# Designing a nanobody against a DUF4183 protein

The target is a DUF4183 domain-containing protein from Bacillaceae.

Target sequence: MALVRPYPGFPQFRRKTGVMTDFSGSRFSDQEKPYGDQNGINRVFVLLHQPLSDSLQVFKDGMLMTKNVDYTLNIQEKRITFSEKQIPQEASVITVSYKHY

Starting nanobody, numbered sequentially along the chain: QVQLQESGGGLVQAGGSLRLSCAASGTTDNFDTMGWYRQAPGKEREFVATITRGGYEFYADSVKGRFTISRDNAKNTVYLQMNSLKPEDTAVYYCAVSDDRGGPGGPGKIYWGQGTQVTVSS

The two are predicted to dock like this:
């Protein structure tokens, strides 16, 4: 067992479990601006990387969006599709954070 | 491919009304959100109104209460009823339609019409 030095600010839960490293090769996107037009008509945005599905957080205008209520995720296409009620407008601010392969 | 046929533009006196129509057709019938944008000379294209497949409507503040958007899903046609028209509504009005089924790794596609002129005289 090689004791992997945790990065500053790493989650306490990894140390509590005592198991080896969570994911070799996992990477993290923080506050990524997904690709797509914000224009009141486009609901579909593309992530830079393929996400680990349960790691994805989607924020619109500072509000955390709820998967399968405010958007859906297609992991293989790296796509999020906002619901009709949440369609991004020109002034919307969208950021995403997630772990990826 | 998608084709958009706009109609209903013209010249009208201030305070008058016009109704724009836009029929979408093509090799696909996946027309998700439909709407209208406008561009006055020397200005950037601006949002006017959109309506989703499920009927949710969105309006620019400058047109709320005066313009009404609607759609006929069976005919793939979007309408814009423009009432209480003002000279500042003078612009080329463009129909737009989204297709949320885009290809792998791509965002949804947006199709644009050729535009119809609306001129409001005082």

All structures and effects on binding described here are computed predictions, not laboratory measurements.

## 1. What does T33W/R101D/P104K do to the starting nanobody?

It comes out far behind in the prediction. The binder's T33, in CDR1, rests against target I41 and I87, while R101 and P104 in CDR3 only graze target R79 and E77. The variant cannot be placed reliably. Tryptophan may be too bulky at 33, but the three mutations cannot be judged separately.

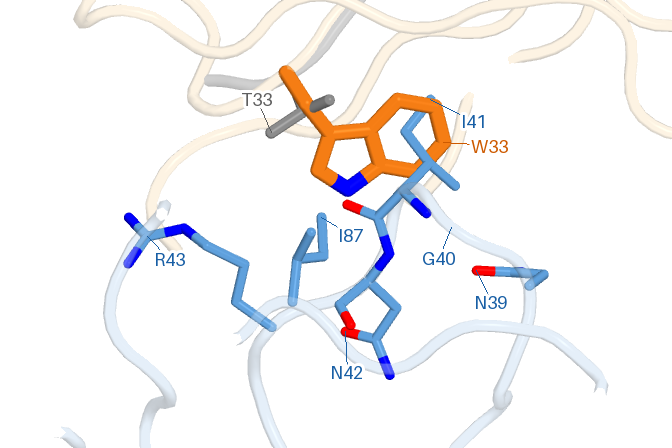
T33W overlaid on the earlier pose near target I41 and I87, with the old side chain gray, the new one orange and target residues blue. Each close-up shows one of several predicted models, with close polar atoms joined by dashes; the description keeps to bonds found in a majority of the models.

## 2. How does R101Y/I110L fare?

This CDR3 pair ranks worse than the starting design, which remains the current lead. Tyrosine at 101 grazes target R79 as arginine did, and leucine at 110 still lies against target I41. The binder's G106, however, loses its backbone hydrogen bond to R79, suggesting a small shift in the loop.

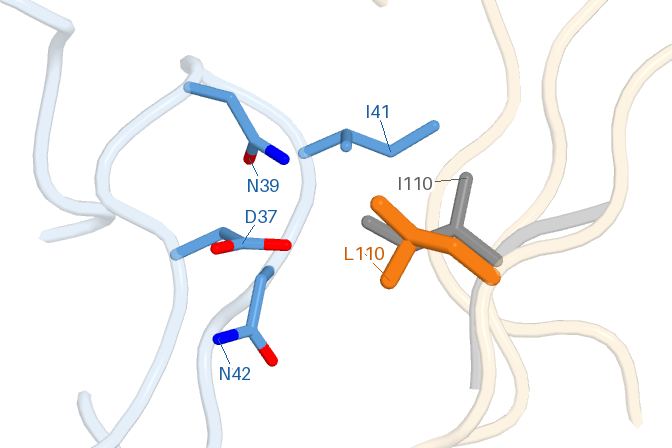
I110L beside target N39, I41 and N42.

## 3. What follows from D32R/F58D/G103R?

The trio is expected to hurt badly, and no dependable binding arrangement emerges. The binder's D32, in CDR1, forms a salt bridge with target R43, which arginine would turn into repulsion. F58, in CDR2, covers target I87, a greasy surface poorly suited to aspartate. Either could matter, as could enlarging CDR3's G103, which skims target R79.

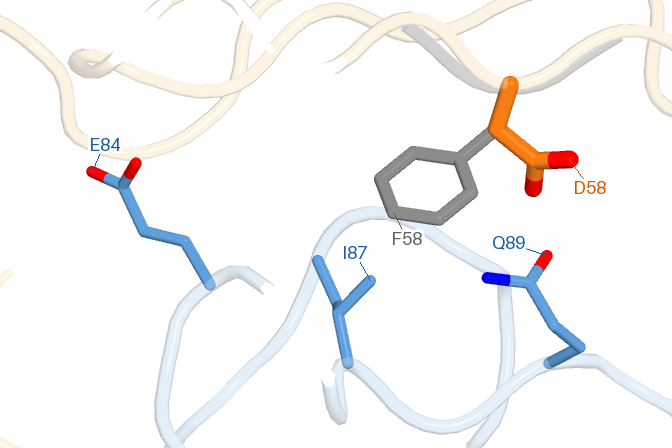
F58D overlaid on the earlier pose near target E84, I87 and Q89.

## 4. Where does F58Y/D100V rank?

It ranks better and becomes the current lead. Tyrosine at 58 keeps the ring against target I87, and its hydroxyl adds hydrogen bonds to the backbone of target E84 and K85. In CDR3, position 100 gives up a salt bridge with target R43 for nonpolar contact with V44 and a backbone hydrogen bond to R79. Elsewhere, the binder's F47 settles against target G40, and its T33 loses touch with I87. Both mutations plausibly contribute.

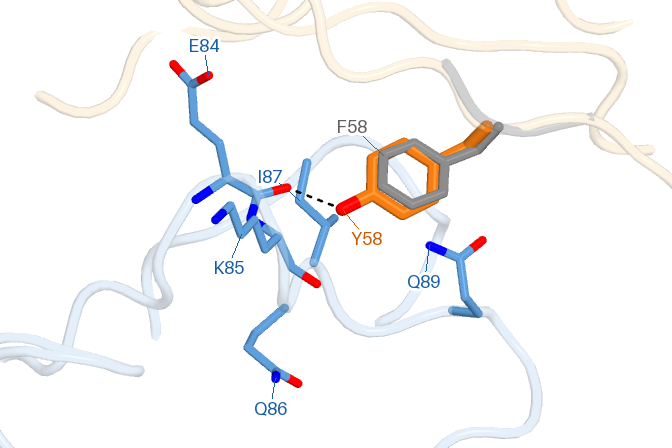
F58Y beside target E84, K85, Q86 and I87.

## 5. What is the effect of V100I/G108S?

The pair comes out ahead in the prediction and is carried forward. The longer isoleucine keeps valine's contacts and also reaches target T81. G108, in CDR3, only brushed target N42 and V44, whereas serine hydrogen bonds to N42 through both backbone and side chain. The binder's Y58 also gains a bond to the backbone of target I87. Modest growth at both positions seems to improve the fit.

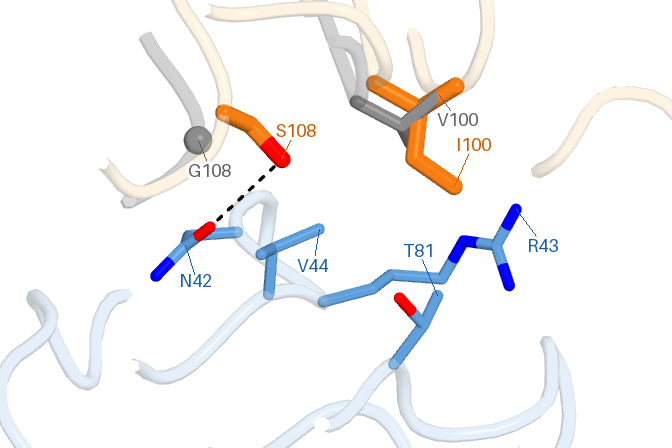
V100I and G108S among target N42, R43, V44 and T81.

## 6. How does Y58K/S108N/I110L compare?

It is far inferior by the score, with no trustworthy placement on the target. Lysine removes the ring and hydroxyl with which the binder's Y58 engages target E84, K85 and I87. Asparagine may not reproduce serine's bonds to target N42, and leucine reshapes the side chain facing target I41.

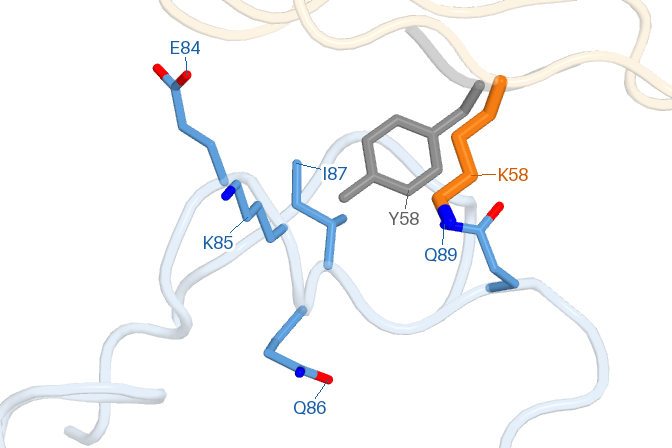
Y58K near target E84, K85, Q86 and I87.

## 7. What happens with T52Y/G106D/I110L?

The variant is expected to be a much weaker binder, and its position is uncertain. In the current lead, T52 in CDR2 touches and hydrogen bonds to target E84, G106 bonds through its backbone to target R79, and I110 meets target I41. Tyrosine may crowd E84. Aspartate might seem a good partner for R79, but it could restrict a loop that relies on glycine's flexibility.

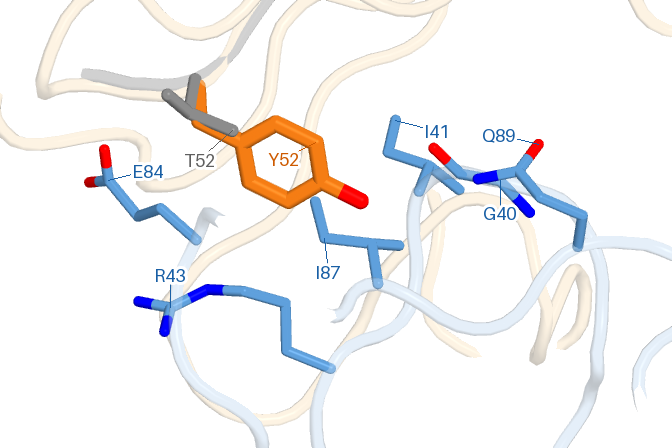
T52Y overlaid on the earlier pose near target R43, E84 and I87.

## 8. What does T28I/T33V do in CDR1?

It ranks far worse and yields no reliable complex. The binder's T28 has no lasting contact with the target, and T33 lies against target I41, which should suit the similarly sized, nonpolar valine. The contacts do not explain this result.

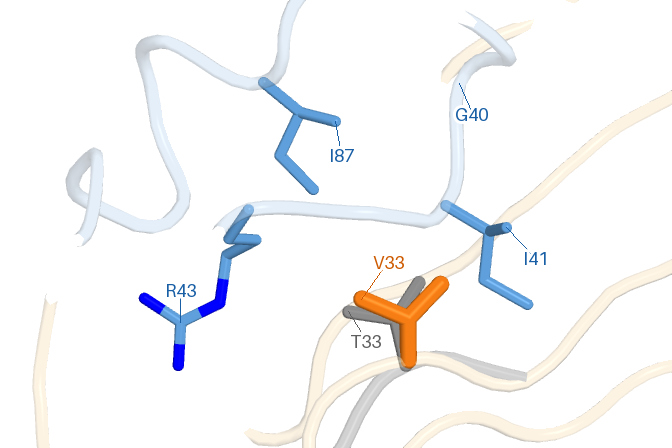
T33V overlaid on the earlier pose near target G40, I41 and I87.

## 9. How does V97T/G106H/I110L perform in CDR3?

It falls behind in the prediction. Position 97 still just brushes target I41, and 110 still rests on it. Histidine at 106, though, loses glycine's backbone bond to target R79 and finds no stable replacement. The binder's S98 also stops pressing on I41, and S108 loses its backbone bond to target N42, so the disturbance appears to spread along the loop.

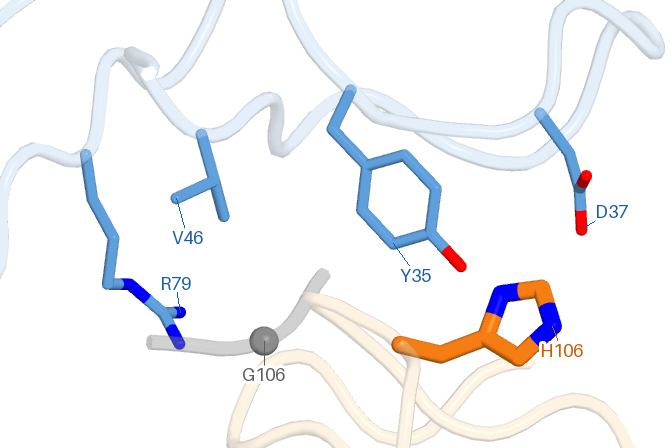
G106H near target Y35, V46 and R79.

## 10. What comes of Y56T/I100R/S108Q?

These mutations are expected to hurt greatly, and the nanobody adopts a different pose. Position 56, in CDR2, loses its contact with target E84 and K85, and position 100 leaves target V44, T81 and R79. Glutamine at 108 merely skims target M63 and L64, with serine's bonds to N42 gone. Arginine at 100 may be unwelcome near target R43 and R79, though several anchors change together.

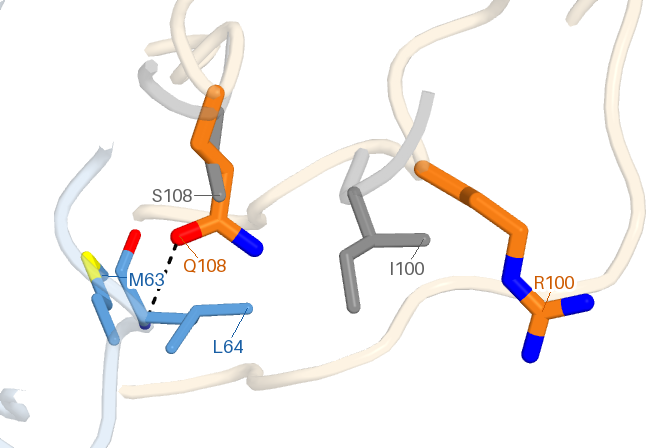
I100R and S108Q, with the two binders superimposed, near target M63 and L64.

## 11. Where does T52R/G103Y stand?

It is inferior by the score, and the nanobody again sits differently. Arginine at 52 might have paired with threonine's partner, target E84, but instead lies against target F59. Tyrosine at 103 lacks the backbone bond to target R79 that glycine makes in the current lead, and has no consistent contact. The larger residues may not fit the earlier arrangement.

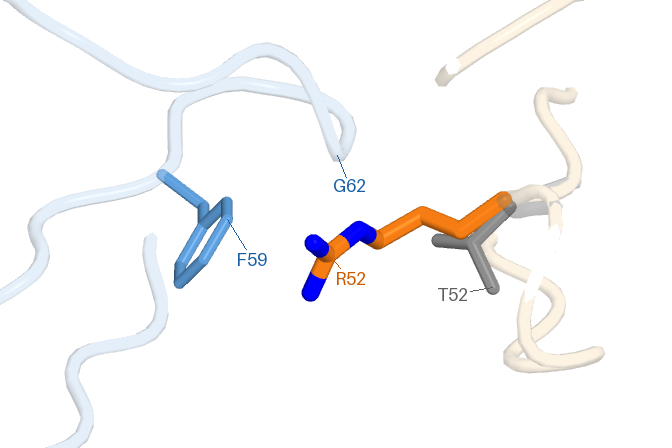
T52R, with the two binders superimposed, near target F59 and G62.

## 12. What about T52Y/G106Y?

The pair ranks much worse, without a convincing docked position. Large rings replace the small residues that hydrogen bond to target E84 and R79. As in trial 7, crowding at either site is a reasonable guess.

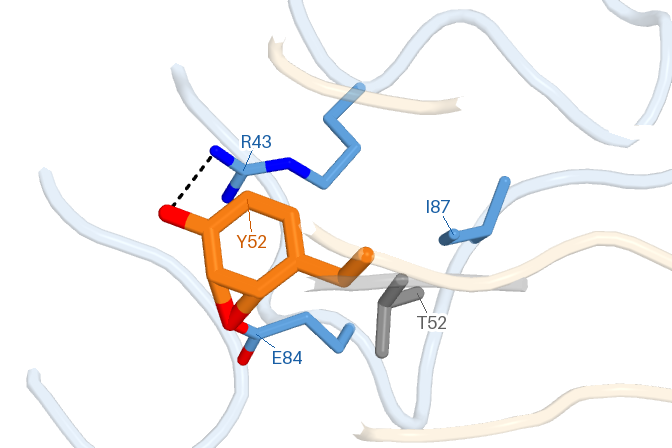
T52Y near target R43, E84 and I87.

## 13. How does T28I/T33V/G103I turn out?

It is expected to be a stronger binder and becomes the current lead. Position 28 stays clear of the target, and valine at 33 keeps threonine's contact with target I41. Isoleucine at 103 loses the backbone bond to target R79, while the binder's D32 now nestles against its salt-bridge partner, target R43.

Only G103I separates this trial from trial 8, so it makes the difference in this background. It has no sustained target contact, so the contacts hardly explain why. An effect on the shape of CDR3 is possible.

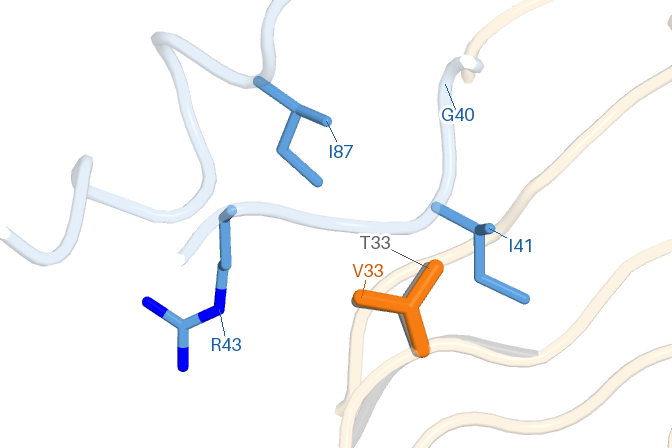
T33V beside target G40, I41, R43 and I87.

## 14. What does G54S/S108K bring?

It comes out far behind in the prediction, with no credible pose. The backbone of the binder's G54, in CDR2, hydrogen bonds to target E84 and may need a conformation that favors glycine. S108 fits closely against target N42, where lysine would add length and positive charge near R43.

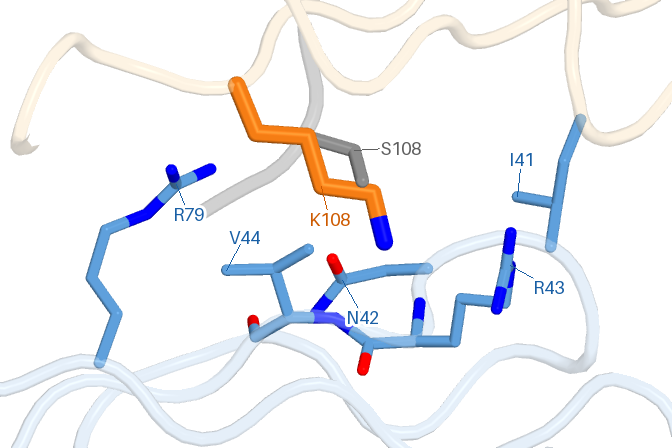
S108K overlaid on the earlier pose near target N42, R43 and R79.

## 15. What is the outcome of T52D/I100Y?

The variant is far inferior by the score and cannot be positioned with any certainty. Aspartate at 52 would swap a hydrogen bond to target E84 for charge repulsion. Tyrosine at 100 may be too large for the spot where isoleucine touches target V44 and bonds through its backbone to R79.

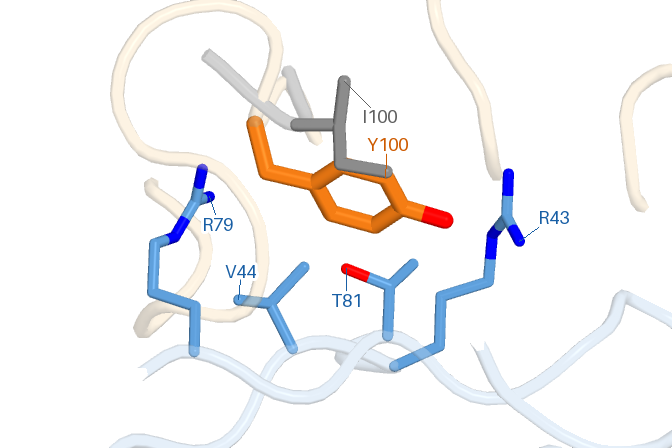
I100Y overlaid on the earlier pose near target V44, R79 and T81.

## 16. How does Y58M/G106S measure up?

It is expected to be a far weaker binder, with its placement unresolved. Methionine could still touch target I87, but lacks the hydroxyl that Y58 offers the target backbone from E84 to I87. Serine at 106 may also disturb glycine's backbone bond to target R79.

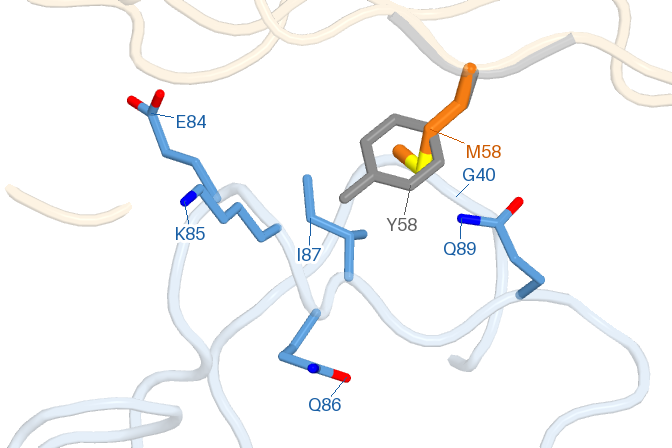
Y58M overlaid on the earlier pose near target E84, K85, Q86 and I87.

## Which design ranks highest?

The lead from trial 13, carrying T28I/T33V/F58Y/D100I/G103I/G108S, ranks far better than the start and has a confidently predicted interface.

Final nanobody: QVQLQESGGGLVQAGGSLRLSCAASGTIDNFDVMGWYRQAPGKEREFVATITRGGYEYYADSVKGRFTISRDNAKNTVYLQMNSLKPEDTAVYYCAVSDIRGIPGGPSKIYWGQGTQVTVSS

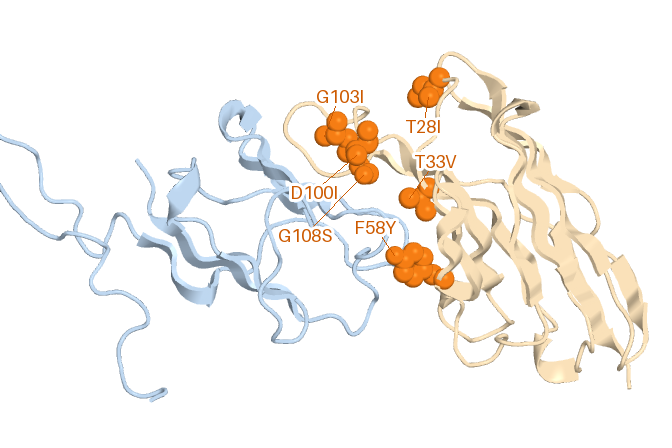
The final complex, with the target pale blue, the binder pale orange and side chains that differ from the start as orange spheres.

## What does this target want from a binder?

At the target's E84–I87 loop, the predictions favor a tyrosine at binder position 58, covering I87 and hydrogen bonding to the backbone. Beside it, they favor keeping T52, G54 and Y56 around target E84.

Target I41 is met by compact, mostly nonpolar side chains: the binder's V33, S98 and I110. Nearby, binder Y37 and T50 bond to the backbone of target N39 and G40, F47 covers G40, and D32 pairs with target R43.

In CDR3, the predictions favor a branched hydrophobic residue at 100 against target V44 and a small hydrogen-bonding serine at 108 for target N42. They also favor keeping G106 for its backbone bond to target R79 and P107 against target Y35, G36 and V46. Isoleucine at 103 helps alongside T28I/T33V, apparently indirectly.

The predictions disfavor bulk or charge at 52, larger residues at 106 or 108, arginine or tyrosine at 100, and loss of the ring at 58. Each of these was tried only with other mutations, so the individual preferences remain inferences.